The starting design is a nanobody that sits against a helical surface of its target, a HEPN domain-containing protein from Eubacteriales.

Target sequence: MIKNNYLDIAKNDLAYLESVLASGNTFYNQLAVQCQQVAEKYLKGYLEACFLDEDVSDLLRKHNMKKIASRMNSWKPELSLDTVGLAYLTDFYYDARYPGDDFYTVTKEDFEKCQSIMYDTISKLNELPIN

Starting nanobody: QVQLQESGGGLVQAGGSLRLSCTTSGFKSRIAVVSWFRQAPGEEREFVGAISTFTGLTDYADSVKGRFTISRDNAKNTFYLQMNSLKTEDTAVYYCAAGRRFGLRDEESYDYWGQGTQVTVSS

Co-folded model of the target and the binder:
């Protein structure tokens, strides 16, 4: 049962993404968007769970993962979240989904980079203790 | 320095069961998947199954689905391949492998490999 919080939803989204990959799916635009969504929800999940003494309400409303991660790194420098990678991943939310001058057809190589940034982020966040 | 070592191989009668172990060390955040492959004499290495290190989700080749189960020891860096209802066609050297991205079945997508353990299924 998915609980109504970011971390539980993020874990469910990751399981969905991995189940789709196990089936051999190669729709890289949609897969990259899923990487972006998983990473964002994991960041927000850990903000909710592990930054209890900080005012995180503004960050929970943002979609710019570079800004979210930069603030988290300032509070806990040992996290060492990859703000450059997360900036790259943030762009796929719009650039892979909507027509326009910035629209981008995601290659396999681009998706693999997105996937790597997502796993790196989750791994770093998972080192934080959860009460 | 990621290292993998298989153990538990041997001779077993058709219809029997065997459990292989993959002991790992040096796993860091970059390892997202552990997989089992097998190679029969004169054949190419083939995918058997995989487990995500992040979710525990498993993926199996059709030839072993329902008979083989991959699991992980939560307290240790050990992965298991439980092989049930073994057939003579399952005779092979079994390898565990580790990679950076879940969802890939080709051997070229895996960065680290064990040395293999022989499984022989007699009729």

Every structure and outcome here is predicted by a model, and no binding was measured. Residues are numbered sequentially along each chain, not by an antibody scheme.

In the nanobody's CDR1 loop, Ser29 rests on target Ser123 and Ala32 on target Tyr119. In CDR2, Ser52 and Thr55 hydrogen-bond to target Glu18, while Phe54 lies against target Tyr119, Ile122 and Ser123. Nearby, Leu57 covers target Glu18 and Ser19, and Asp59 meets target Ala22. In CDR3, Arg101 forms a salt bridge with target Glu112, and Phe102 leans on target Glu18 and Ala22. Each candidate mutates the incumbent, the best nanobody so far, and is compared with it.

What does Ala32→Gly/Leu57→Lys do?

It comes out far behind in the prediction, with no reliable bound position. Glycine removes the methyl group that met target Tyr119, and lysine puts a charge where leucine covered target Glu18 and Ser19. Either mutation could be responsible.

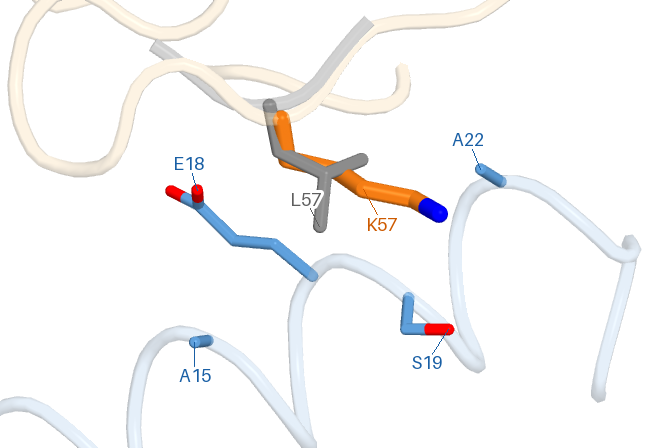
Leu57→Lys beside target Ala15, Glu18, Ser19 and Ala22, with the old side chain gray, the new one orange and the target's residues blue. Throughout, dashed lines are the polar contacts of just the one model drawn; the text goes by what most predictions agree on, which may be fewer bonds.

How does Thr55→Ser fare?

Computed binding holds about level, and the starting design stays. Serine keeps the hydrogen bond to target Glu18, while its packing shifts from target Leu14 to Ala15. Threonine's extra methyl group seems to matter little.

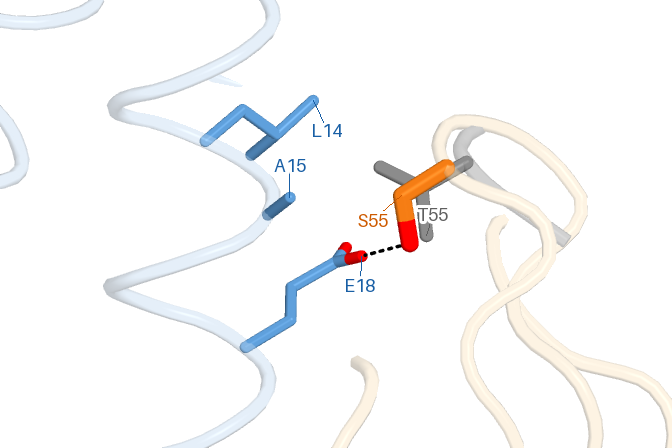
Thr55→Ser with target Leu14, Ala15 and Glu18.

What happens with Arg30→Gly?

This candidate comes out ahead in the prediction and becomes the incumbent. Arginine had no consistent partner on the target, and glycine only grazes target Ser123, so the contacts explain little. Shedding a long, positive side chain may let CDR1 settle more easily.

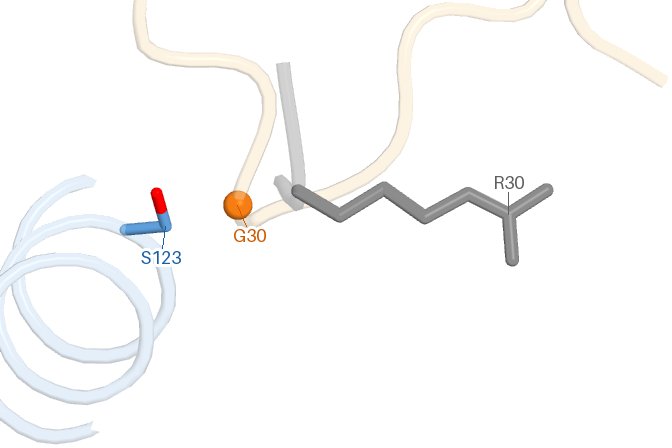
Arg30→Gly near target Ser123.

What about Phe102→His?

Computed binding goes down. Histidine retains the backbone hydrogen bond to target Gln115 and still lies against target Glu18, but the contact with target Ala22 is lost. The site probably prefers phenylalanine's larger, less polar ring.

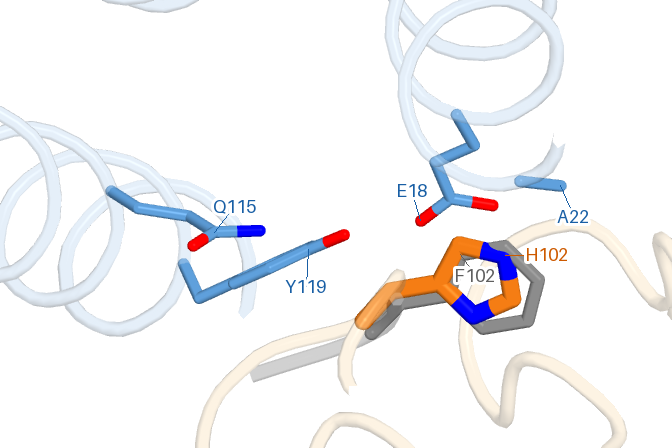
Phe102→His among target Glu18, Ala22, Gln115 and Tyr119.

How does Gly30→Arg/Val34→Met compare?

The pair falls behind in the prediction. The restored arginine forms a salt bridge with target Asp120 but also approaches the positive target Lys124, and binder Phe54 loses touch with target Ser123. Position 34 has no stable target contact before or after. Arginine is the likelier cause, having already trailed glycine on its own, though methionine may contribute.

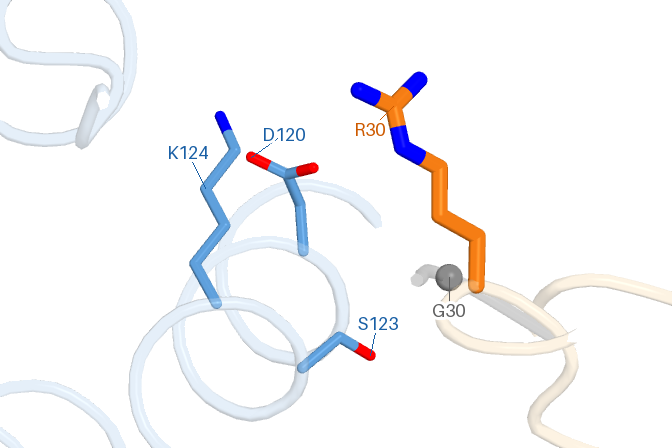
Gly30→Arg with target Asp120, Ser123 and Lys124.

What is the effect of Asp59→Ala/Phe102→His?

Computed binding goes down sharply. Alanine hardly reaches target Ala22, where aspartate rested, and histidine trades that same residue for target Leu21. New contacts elsewhere, including a salt bridge from binder Asp106 to target Lys108, do not compensate. Histidine alone cost less, so shortening residue 59 appears to add to the loss, at least in this combination.

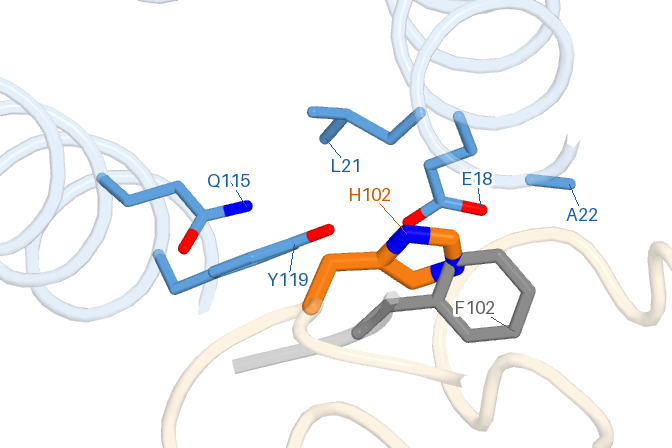
Phe102→His with target Glu18, Leu21, Ala22, Gln115 and Tyr119.

Where does Thr55→Gly land?

It lands behind the incumbent in the prediction. Threonine lay against target Leu14 and Ala15 and hydrogen-bonded to target Glu18, whereas glycine merely brushes that glutamate. Since serine was tolerated, a small side chain with a hydroxyl group is probably what counts.

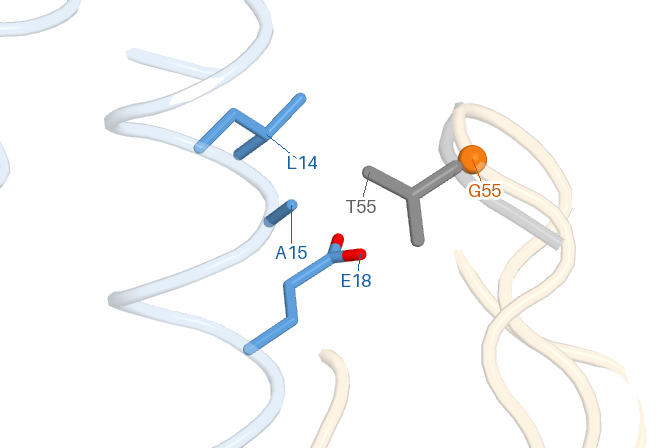
Thr55→Gly beside target Leu14, Ala15 and Glu18.

What does Arg101→Asn change?

Computed binding goes up, and the mutation joins Gly30 in the incumbent. In the previous incumbent, arginine packed against target Glu112 and Gln115 and hydrogen-bonded to target Ser116. Asparagine keeps that packing but bonds instead to target Gln115 and the backbone of target Glu112. Its short amide, both a donor and an acceptor, seems well matched to these partners. Elsewhere, binder Ser29 gains a hydrogen bond to target Asp120, and binder Leu104 settles against target Glu112.

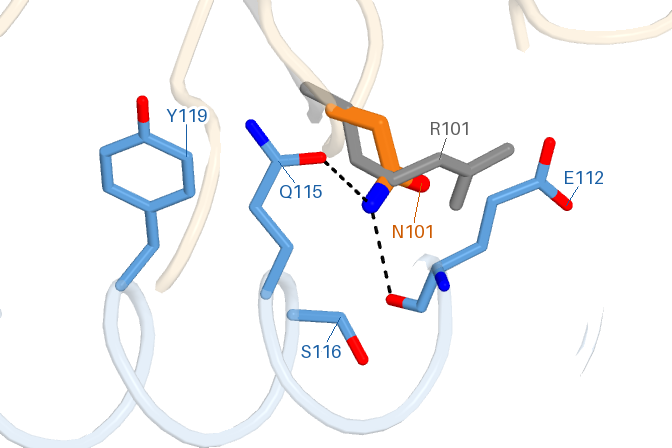
Arg101→Asn with target Glu112, Gln115, Ser116 and Tyr119.

How does Phe54→Ser/Phe102→His turn out?

The candidate is far behind in the prediction and cannot be placed on the target with confidence. Both phenylalanines touched target Tyr119, with Phe54 also covering target Ile122 and Ser123. Smaller, polar replacements plausibly strip away much of this hydrophobic packing, although the serine is not tested alone.

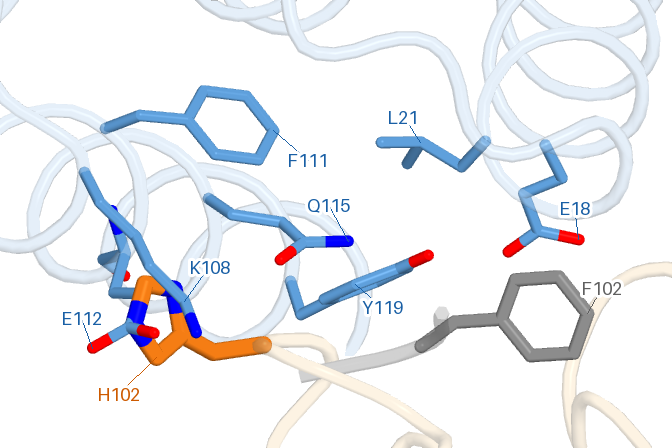
Phe102→His, with the variant laid onto the earlier design's pose, near target residues including Glu18, Leu21, Gln115 and Tyr119.

What comes of Leu57→Val/Arg100→Tyr?

The pair comes out ahead in the prediction, and both mutations are carried forward. Valine stays against target Glu18 and exchanges target Ser19 for Ala15. Tyrosine, like the arginine before it, only skims target Ser116 and Tyr119. Binder Gly30 gains a backbone hydrogen bond to target Ser123, and binder Thr55 picks up target Ala15. The loops may fit more snugly, but neither mutation can be credited separately.

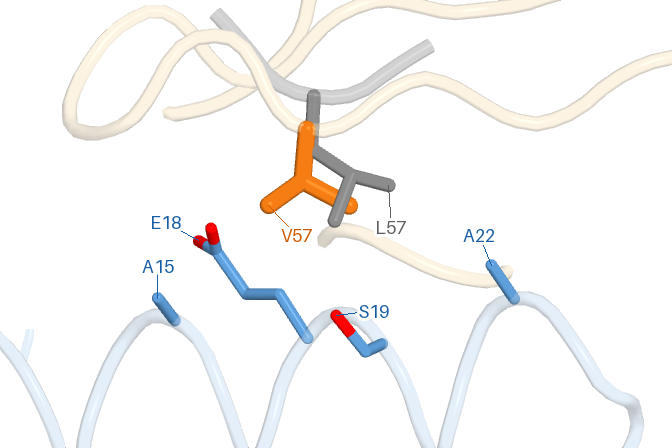
Leu57→Val beside target Ala15, Glu18, Ser19 and Ala22.

And Leu104→Phe?

It roughly ties in the prediction, so leucine stays. Leucine touched target Glu112, and the ring extends to target Lys108 and Phe111 as well. The contacts do not explain why this wider reach brings no gain.

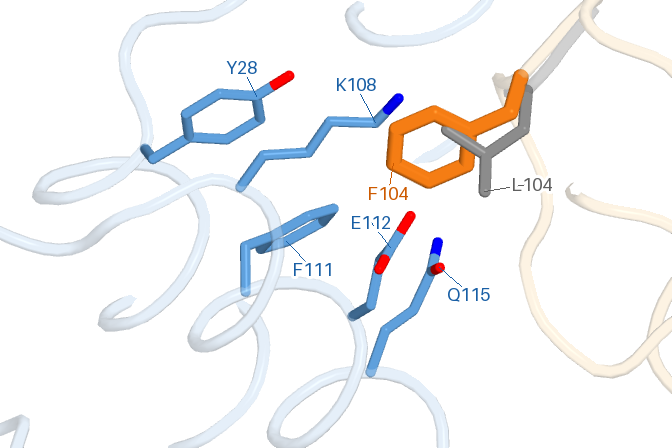
Leu104→Phe with target Tyr28, Lys108, Phe111, Glu112 and Gln115.

How does Arg105→Lys perform?

Computed binding is essentially unchanged, and the incumbent stands. Both side chains are positive and make only glancing contact with target Ala22. Binder Thr55 loses its packing against target Glu18, at no evident cost.

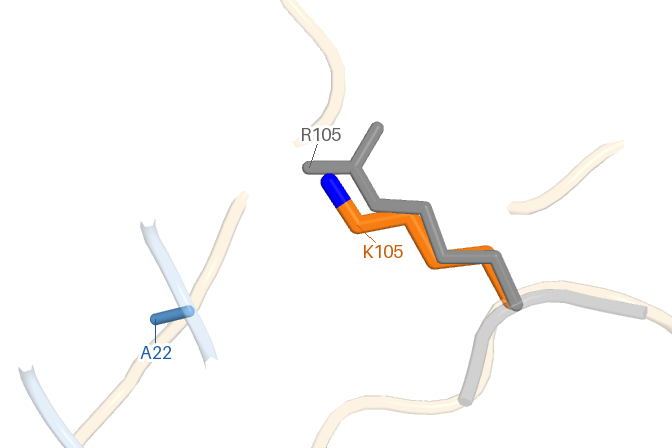
Arg105→Lys near target Ala22.

What follows from Ser52→Met?

Computed binding drops steeply, and the model finds no dependable arrangement for the complex. Serine hydrogen-bonded to target Glu18. Methionine has no hydroxyl group to offer the carboxylate, and its extra length may crowd the interface.

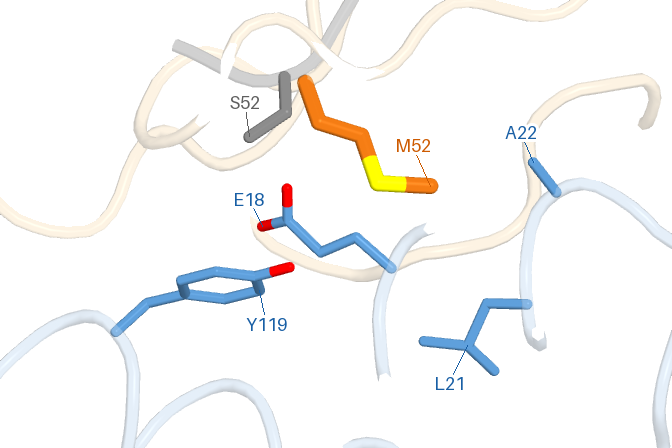
Ser52→Met with target Glu18, Leu21, Ala22 and Tyr119.

Where does Gly30→Lys rank?

The prediction puts it behind the incumbent. Glycine's backbone hydrogen bond to target Ser123 disappears, and lysine finds no lasting partner. Binder Ser29 also loses its bond to target Asp120. As with arginine, a long, positive side chain seems to suit this spot less well than compact, flexible glycine.

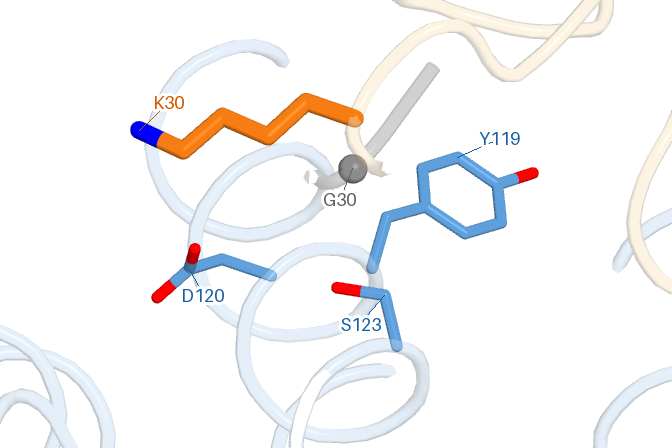
Gly30→Lys beside target Tyr119, Asp120 and Ser123.

What does Tyr100→Glu do?

Computed binding goes down. Tyrosine lightly touched target Ser116 and Tyr119, and glutamate grazes only the latter. The clearer change is in CDR1, where Gly30 loses its bond to target Ser123, and Ser29 swaps its bond to target Asp120 for a backbone bond to target Ser123. The effect may therefore be indirect, through the seating of that loop.

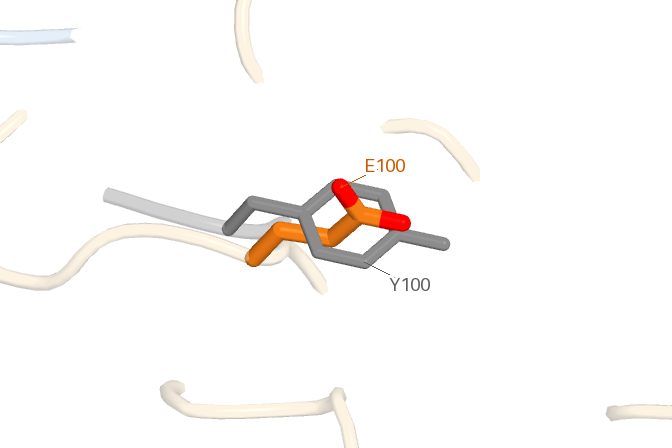
Tyr100→Glu, with no target residue close enough to be drawn.

How does Asp59→Lys fare?

It comes out about even in the prediction, and aspartate is kept. Lysine rests on target Ala22 just as aspartate did. Taken with the earlier alanine candidate, this suggests that reach matters more here than charge.

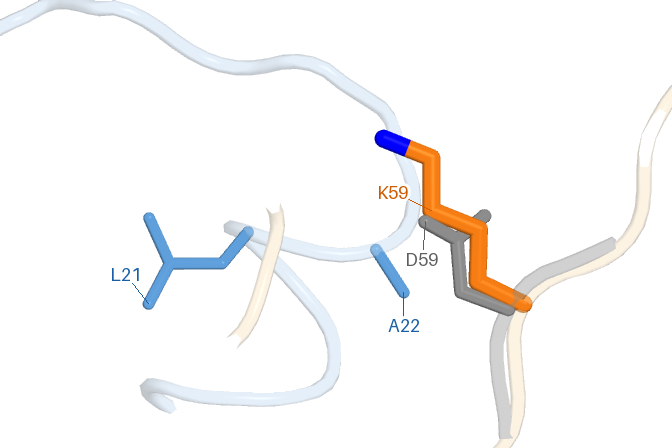
Asp59→Lys with target Leu21 and Ala22.

Which design ranks best overall?

The nanobody carrying Arg30→Gly/Leu57→Val/Arg100→Tyr/Arg101→Asn comes out far ahead of the start in the prediction, and its interface is modelled with confidence.

Final nanobody: QVQLQESGGGLVQAGGSLRLSCTTSGFKSGIAVVSWFRQAPGEEREFVGAISTFTGVTDYADSVKGRFTISRDNAKNTFYLQMNSLKTEDTAVYYCAAGYNFGLRDEESYDYWGQGTQVTVSS

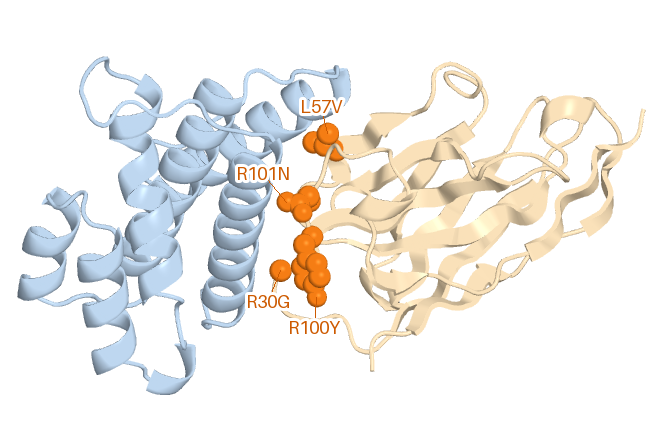
The whole final complex, with the target pale blue, the binder pale orange and the side chains that differ from the start as orange spheres.

What does this target want from a binder?

The predictions favor small hydroxyl side chains at binder positions 52 and 55 to hydrogen-bond with target Glu18, and phenylalanines at 54 and 102 to pack around target Tyr119. At binder position 101 they prefer asparagine, whose amide pairs with target Gln115 and the backbone of target Glu112. At position 30 they prefer glycine, with CDR1 bonding to target Asp120 and Ser123.

Binder Val57 and Tyr100 are favored as a pair, while Ala32 rests on target Tyr119 and Asp106 forms a salt bridge with target Lys108. There is more latitude elsewhere on the binder: aspartate or lysine at 59, leucine or phenylalanine at 104, and arginine or lysine at 105.

The predictions argue against a bulky side chain at 52, glycine at 55, long positive residues at 30, glutamate at 100 and histidine at 102. Gly32, Ser54, Lys57 and Ala59 also call for caution in the binder, though each appears only alongside another mutation.